# Tuning an antibody against a YgiT-type zinc finger protein

The target was a bacterial YgiT-type zinc finger domain-containing protein: MFRCHVCGKAESREERISEVFDIDGRPVQVEQIPATVCLHCGEAVFSRDTTERVRRMVHGEAKPIKSIQMDVFAYR

The starting antibody Fv, with heavy (HC) and light (LC) chains each numbered sequentially: VH: QVQLQESGPGLVKPSQTLSLTCSFSGFSFDNLGVIVGWIRQPSGKGLEWLAHIRLWSRNVYNPSLKSRLTISKDTSKNQVSLKITSVTAADTAVYFCAHAIYRFKAFAYWGQGTLVTVSS VL: DIQMTQSTSSLSASVGDRVTITCRASQSISNYLNWYQQKPGKAVKLLIYYASRLQSGVPSRFSGSGSGTDYTLTISSLQQEDFATYFCQQGYSSLSTFGQGTKLEIK

All structures and binding effects here were model predictions, so experiments might show something different.

## 1. HC Asn31

The variant with isoleucine in place of HC Asn31 looked, in prediction, neither better nor worse than the starting design, which remained the reference. Asparagine had touched target Val45 and hydrogen-bonded to the Phe46 backbone. Isoleucine leaned on target Arg48 instead, and HC Leu32 reached target Ile33, so new packing may have offset lost hydrogen bonding.

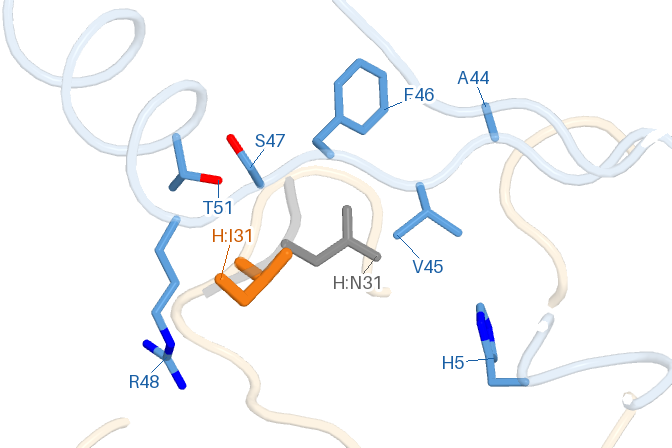
Isoleucine (orange) in place of HC Asn31 (gray), with target residues including Val45, Phe46 and Arg48 in blue. Only one of the repeated predictions is pictured each time, with dashes for its possible hydrogen bonds; the description keeps to bonds found in a majority of the models.

## 2. HC Arg103

Modeling suggested that, with glutamate in place of HC Arg103, the binder retained its affinity, and the reference stood. Arginine's salt bridge to target Glu15 disappeared, and glutamate only grazed target Gly42. Tolerance of a charge reversal implied that the bridge was worth little.

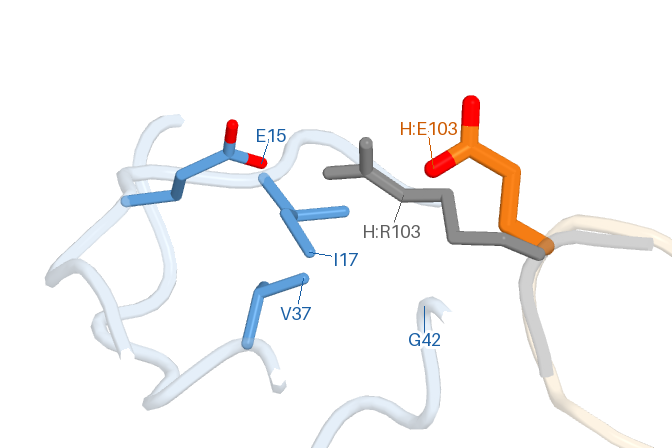
Glutamate in place of HC Arg103, near target Glu15 and Gly42.

## 3. HC Tyr102

Between the reference and the variant with lysine in place of HC Tyr102, the better predicted binder was the reference, by far. Tyrosine had rested against target Ile17, Ala44 and Phe46 while hydrogen-bonding to Glu19. The variant could not be placed reliably, perhaps because a flexible, charged chain was a poor substitute for a broad ring.

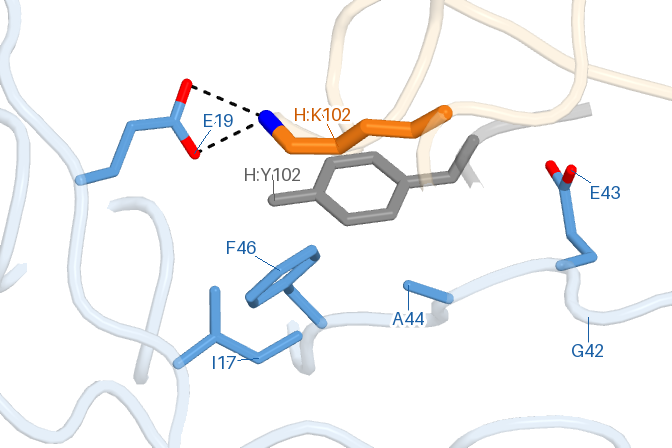
Lysine in place of HC Tyr102, with target Ile17, Glu19 and Phe46.

## 4. HC Ser57

Histidine in place of HC Ser57 was a predicted gain for binding and entered the reference. Serine had hardly reached the target strand from Val20 to Asp22. Histidine hydrogen-bonded to that strand's Val20 backbone and lay against Phe21, probably filling space that serine had left open.

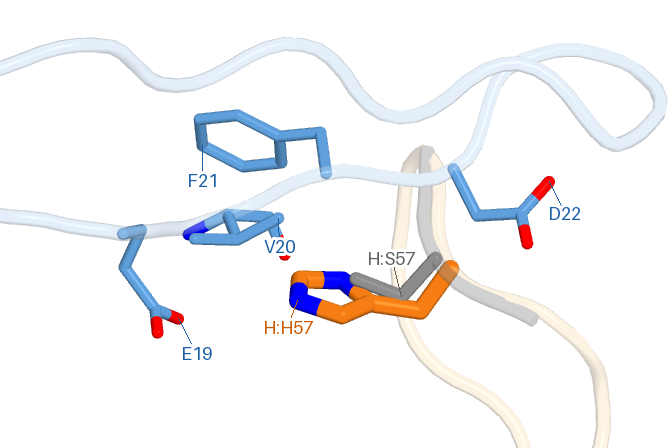
Histidine in place of HC Ser57, beside target Val20 and Phe21.

## 5. HC His99, HC Arg103 and LC Leu54

The modeled complex suggested that methionine in place of HC His99, serine in place of HC Arg103 and glutamine in place of LC Leu54 loosened binding versus the reference. Methionine lost histidine's hydrogen bonds to target His5 and Glu43, serine gave up the bridge to target Glu15, and glutamine lost a faint contact with target His40. Since HC position 103 had already tolerated change, losing HC His99 was a plausible but unproven cause.

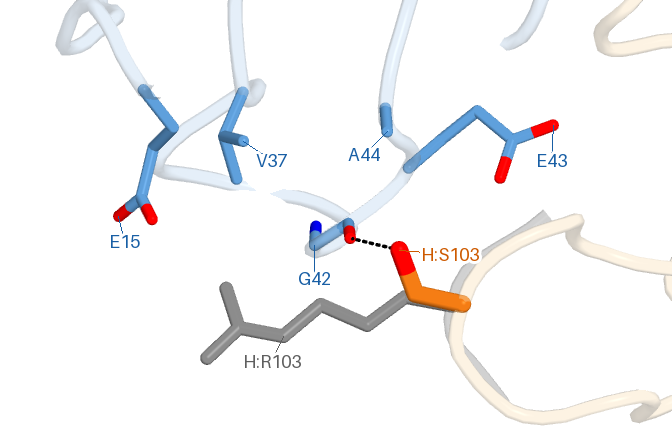
Serine in place of HC Arg103, near target Glu15 and Glu43.

## 6. HC Arg103

With tyrosine in place of HC Arg103, the modeled variant looked about as good a binder as the reference and was not kept. Tyrosine hydrogen-bonded to target Glu15, covered Val37 and Gly42, and paired backbones with Gly42. Those contacts apparently just balanced what arginine had offered.

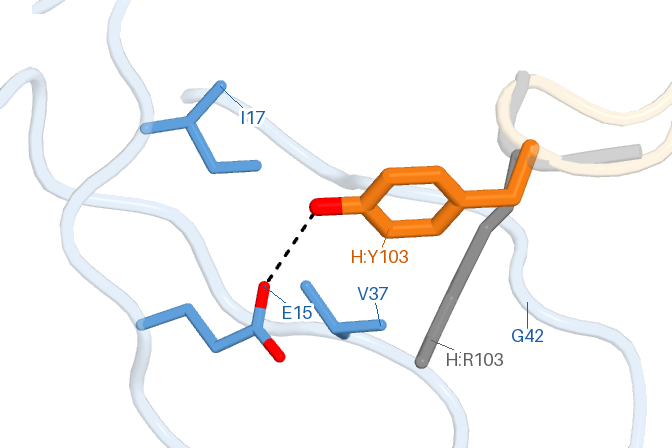
Tyrosine in place of HC Arg103, near target Glu15, Val37 and Gly42.

## 7. HC His57

Modeling suggested that, with phenylalanine in place of HC His57, the binder lost affinity. The new ring lay along target Glu19, Val20 and Phe21 but could not hydrogen-bond to the Val20 backbone. Contacts with target Cys41 and Gly42 also thinned, hinting that a larger, nonpolar ring fitted awkwardly.

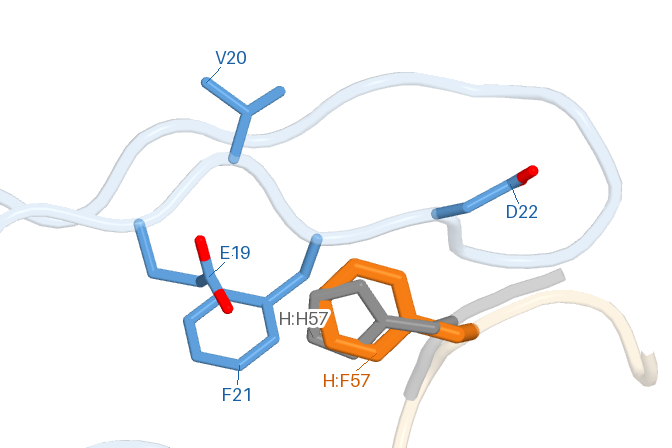
Phenylalanine in place of HC His57, beside target Glu19, Val20 and Phe21.

## 8. HC Asp30, Ala100 and Arg103

This variant put serine in place of HC Asp30, isoleucine in place of HC Ala100 and tyrosine in place of HC Arg103. Of the two designs, the better predicted binder was the variant, which became the reference.

Serine preserved the contacts with target Arg48 and Thr51, while isoleucine, like alanine, only brushed target Glu43. Tyrosine made its earlier contacts and also reached target Ile17. It had been neutral alone, so the gain seemed to need at least one companion substitution, though the contacts did not reveal which.

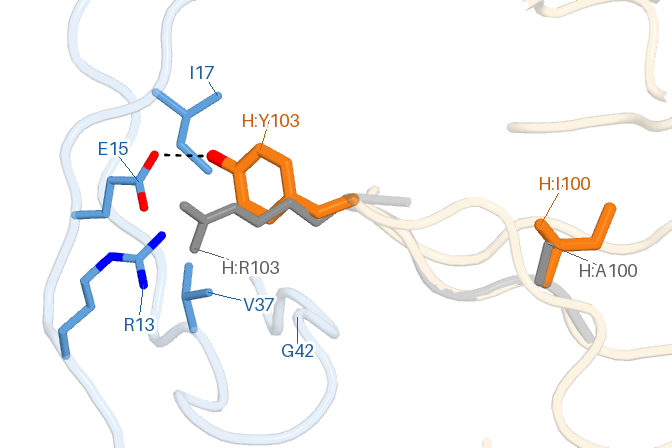
Tyrosine in place of HC Arg103 and isoleucine in place of HC Ala100, with target Glu15, Ile17 and Val37.

## 9. HC His57 and Arg58

Valine in place of HC His57, with alanine in place of HC Arg58, was computed to be binding-neutral and was not adopted. A hydrogen bond to target Glu19 and a salt bridge to target Asp22 vanished, but packing against Phe21 and Asp22 survived. Fit may have mattered more than polar bonds along this target strand.

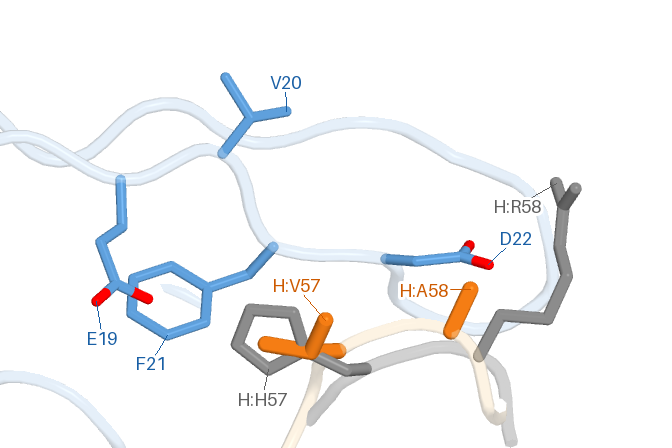
Valine and alanine in place of HC His57 and Arg58, beside target Phe21 and Asp22.

## 10. HC Asn31, HC Tyr102 and LC Tyr49

The model suggested that proline in place of HC Asn31, histidine in place of HC Tyr102 and methionine in place of LC Tyr49 greatly loosened binding. No dependable arrangement of the complex emerged. All three original residues had made hydrogen bonds, including those from LC Tyr49 to target His40, so the damage could not be assigned to one.

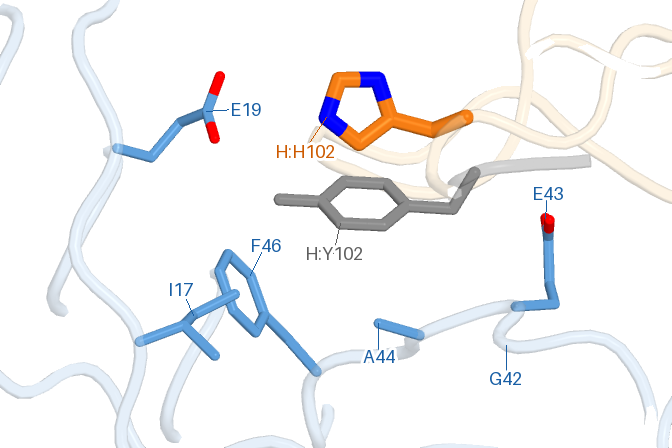
Histidine in place of HC Tyr102, with target Ile17, Glu19 and Phe46.

## 11. HC Asn31

The variant with histidine in place of HC Asn31 looked like a worse binder than the reference in the model. Asparagine had hydrogen-bonded to the target backbone at both Ala44 and Phe46, whereas histidine held only the latter. Neighboring HC Ser30 also let go of target Arg48 and Thr51, suggesting that the ring disturbed the loop.

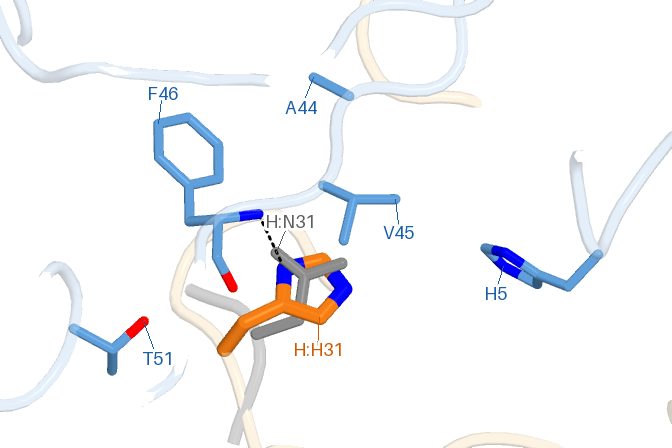
Histidine in place of HC Asn31, near target Ala44, Val45 and Phe46.

## 12. HC Arg58, HC Tyr103 and LC Arg53

With leucine in place of HC Arg58, phenylalanine in place of HC Tyr103 and threonine in place of LC Arg53, modeling suggested that the binder lost affinity. Much of the packing remained, but polar links to target Asp22 and Glu15 disappeared, as did those to the target backbone at Leu39, His40 and Gly42. Several losses may have added up.

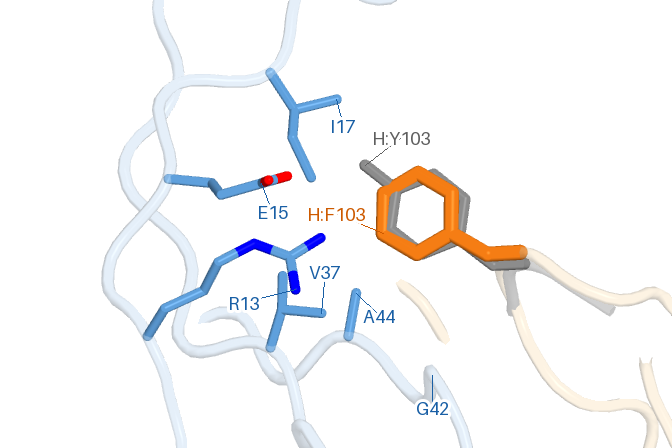
Phenylalanine in place of HC Tyr103, near target Glu15, Ile17 and Val37.

## 13. HC Ser30 and His99

Here glutamate went in place of HC Ser30 and phenylalanine in place of HC His99. Of the two designs, the reference was much the better predicted binder. Glutamate gained a salt bridge to target Arg48, while phenylalanine traded the hydrogen bond with target Glu43 for packing against Val6 and Glu43. A nonpolar ring beside that carboxylate may have been costly, although neither substitution was tested alone.

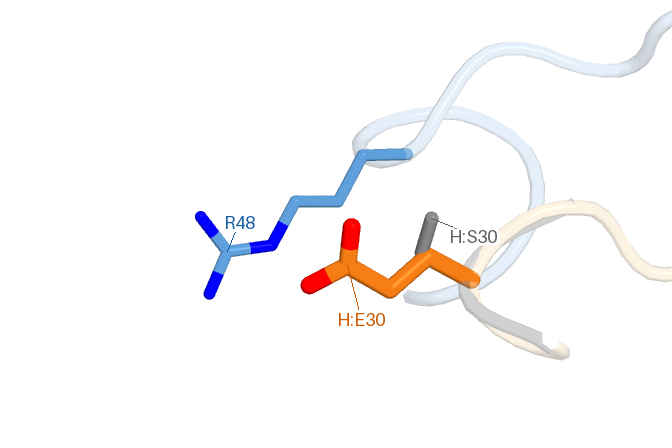
Glutamate in place of HC Ser30, beside target Arg48.

## 14. HC Arg58 and LC Gln55

Alanine in place of HC Arg58, together with histidine in place of LC Gln55, was a predicted gain for binding, and both were carried forward. Alanine still touched target Asp22, without the salt bridge. Histidine settled against target Val6, which glutamine had only skimmed, its flat ring plausibly offering a better packing surface.

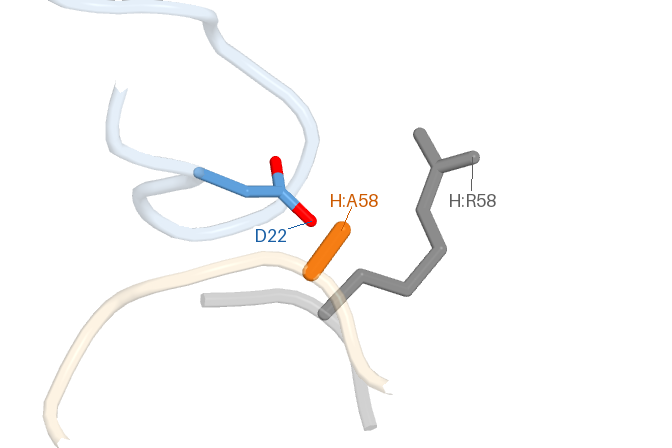
Alanine in place of HC Arg58, beside target Asp22.

## 15. HC Leu32

The modeled complex suggested that isoleucine in place of HC Leu32 loosened binding versus the reference. Isoleucine kept leucine's contacts with target Phe46, Thr51 and Val54 and added Phe21, so the contacts did not explain the loss. Branching nearer the backbone may have strained the fit.

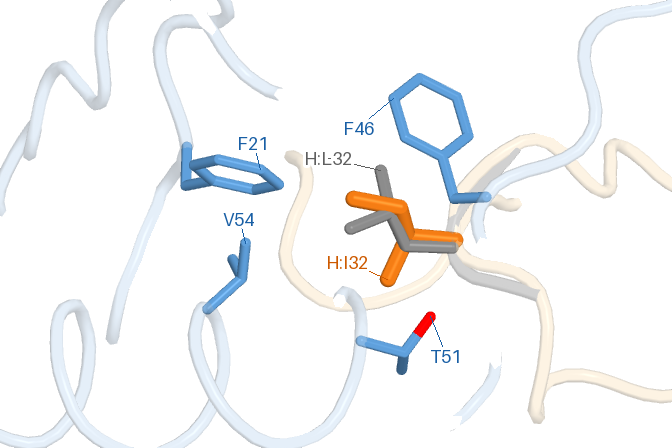
Isoleucine in place of HC Leu32, among target Phe21, Phe46, Thr51 and Val54.

## 16. HC Gly33 and Arg54

The variant with glutamate in place of HC Gly33 and aspartate in place of HC Arg54 looked like a far worse binder in prediction. Glutamate found target Phe46, Arg48 and Thr51, but the antibody shifted on the target and arginine's salt bridge to target Glu19 was gone. Crowding at the former glycine or repulsion between acids could have been responsible.

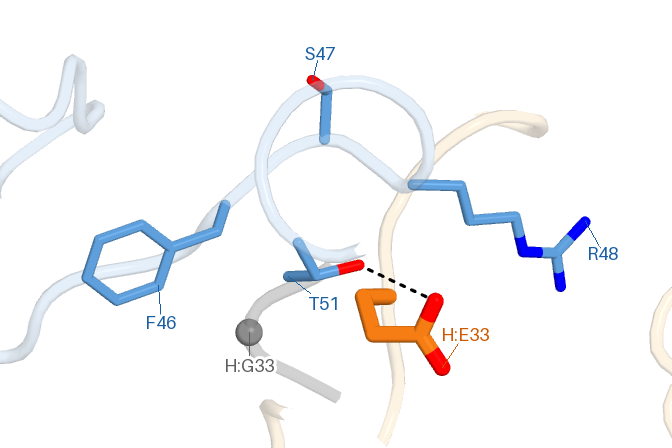
Glutamate in place of HC Gly33, near target Phe46, Arg48 and Thr51, with the old binder overlaid on the new pose.

## 17. HC His57 and His99

Modeling suggested that, with tyrosine in place of HC His57 and phenylalanine in place of HC His99, the binder lost much of its affinity. The histidines had hydrogen-bonded to target Glu19 and Glu43, respectively, but the variant's placement was too uncertain to read new contacts. The result echoed earlier setbacks with larger rings at these positions.

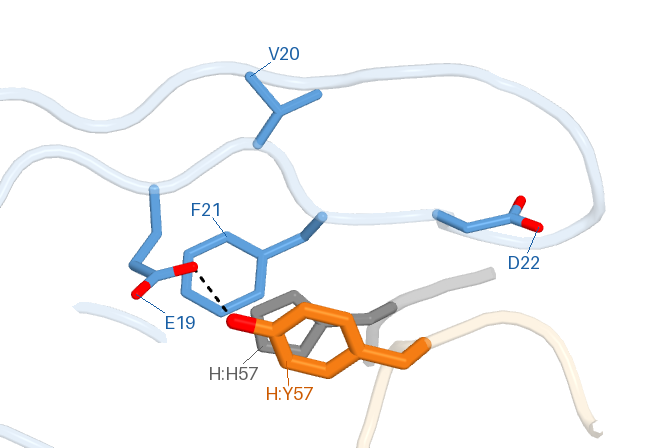
Tyrosine in place of HC His57, with target Glu19 and Phe21.

## 18. LC His55

Between the reference and the variant with glutamine back in place of LC His55, the better predicted binder was the reference. Packing against target Val6 faded to a glancing touch. Because HC Ala58 stayed, this reversal showed that the histidine made a contribution of its own.

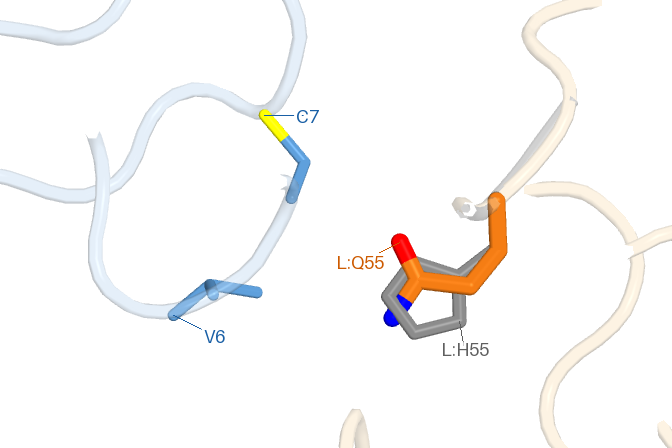
Glutamine in place of LC His55, near target Val6 and Cys7.

## What the predictions favored

Variant 14 was the best overall, and was predicted to bind far better than the start: VH: QVQLQESGPGLVKPSQTLSLTCSFSGFSFSNLGVIVGWIRQPSGKGLEWLAHIRLWHANVYNPSLKSRLTISKDTSKNQVSLKITSVTAADTAVYFCAHIIYYFKAFAYWGQGTLVTVSS VL: DIQMTQSTSSLSASVGDRVTITCRASQSISNYLNWYQQKPGKAVKLLIYYASRLHSGVPSRFSGSGSGTDYTLTISSLQQEDFATYFCQQGYSSLSTFGQGTKLEIK

It carried the substitutions to HC Ser30, His57, Ala58, Ile100 and Tyr103, and to LC His55.

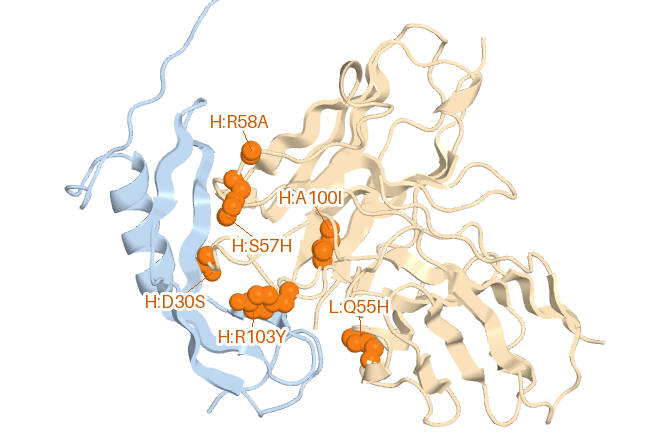
The final complex, with the target pale blue, the binder pale orange and side chains that differ from the start as orange spheres.

The predictions favored packing edged with hydrogen bonds. Tyrosine at HC 102 supplied both, covering target Ile17 and Phe46 while bonding to Glu19. HC 32 preferred leucine to isoleucine, and HC Trp56, never varied, spanned target Phe21 and the nearby helix. Histidine suited HC 57 beside target Phe21 and LC 55 against target Val6. Combined substitutions argued, less directly, for keeping HC His99 and Arg54 as polar partners for target Glu43 and Glu19.

Salt bridges from HC 58 and 103 appeared dispensable. The changes to avoid were lysine at HC 102, histidine at HC 31, rings larger than histidine at HC 57 and probably HC 99, and acids introduced together at HC 33 and 54.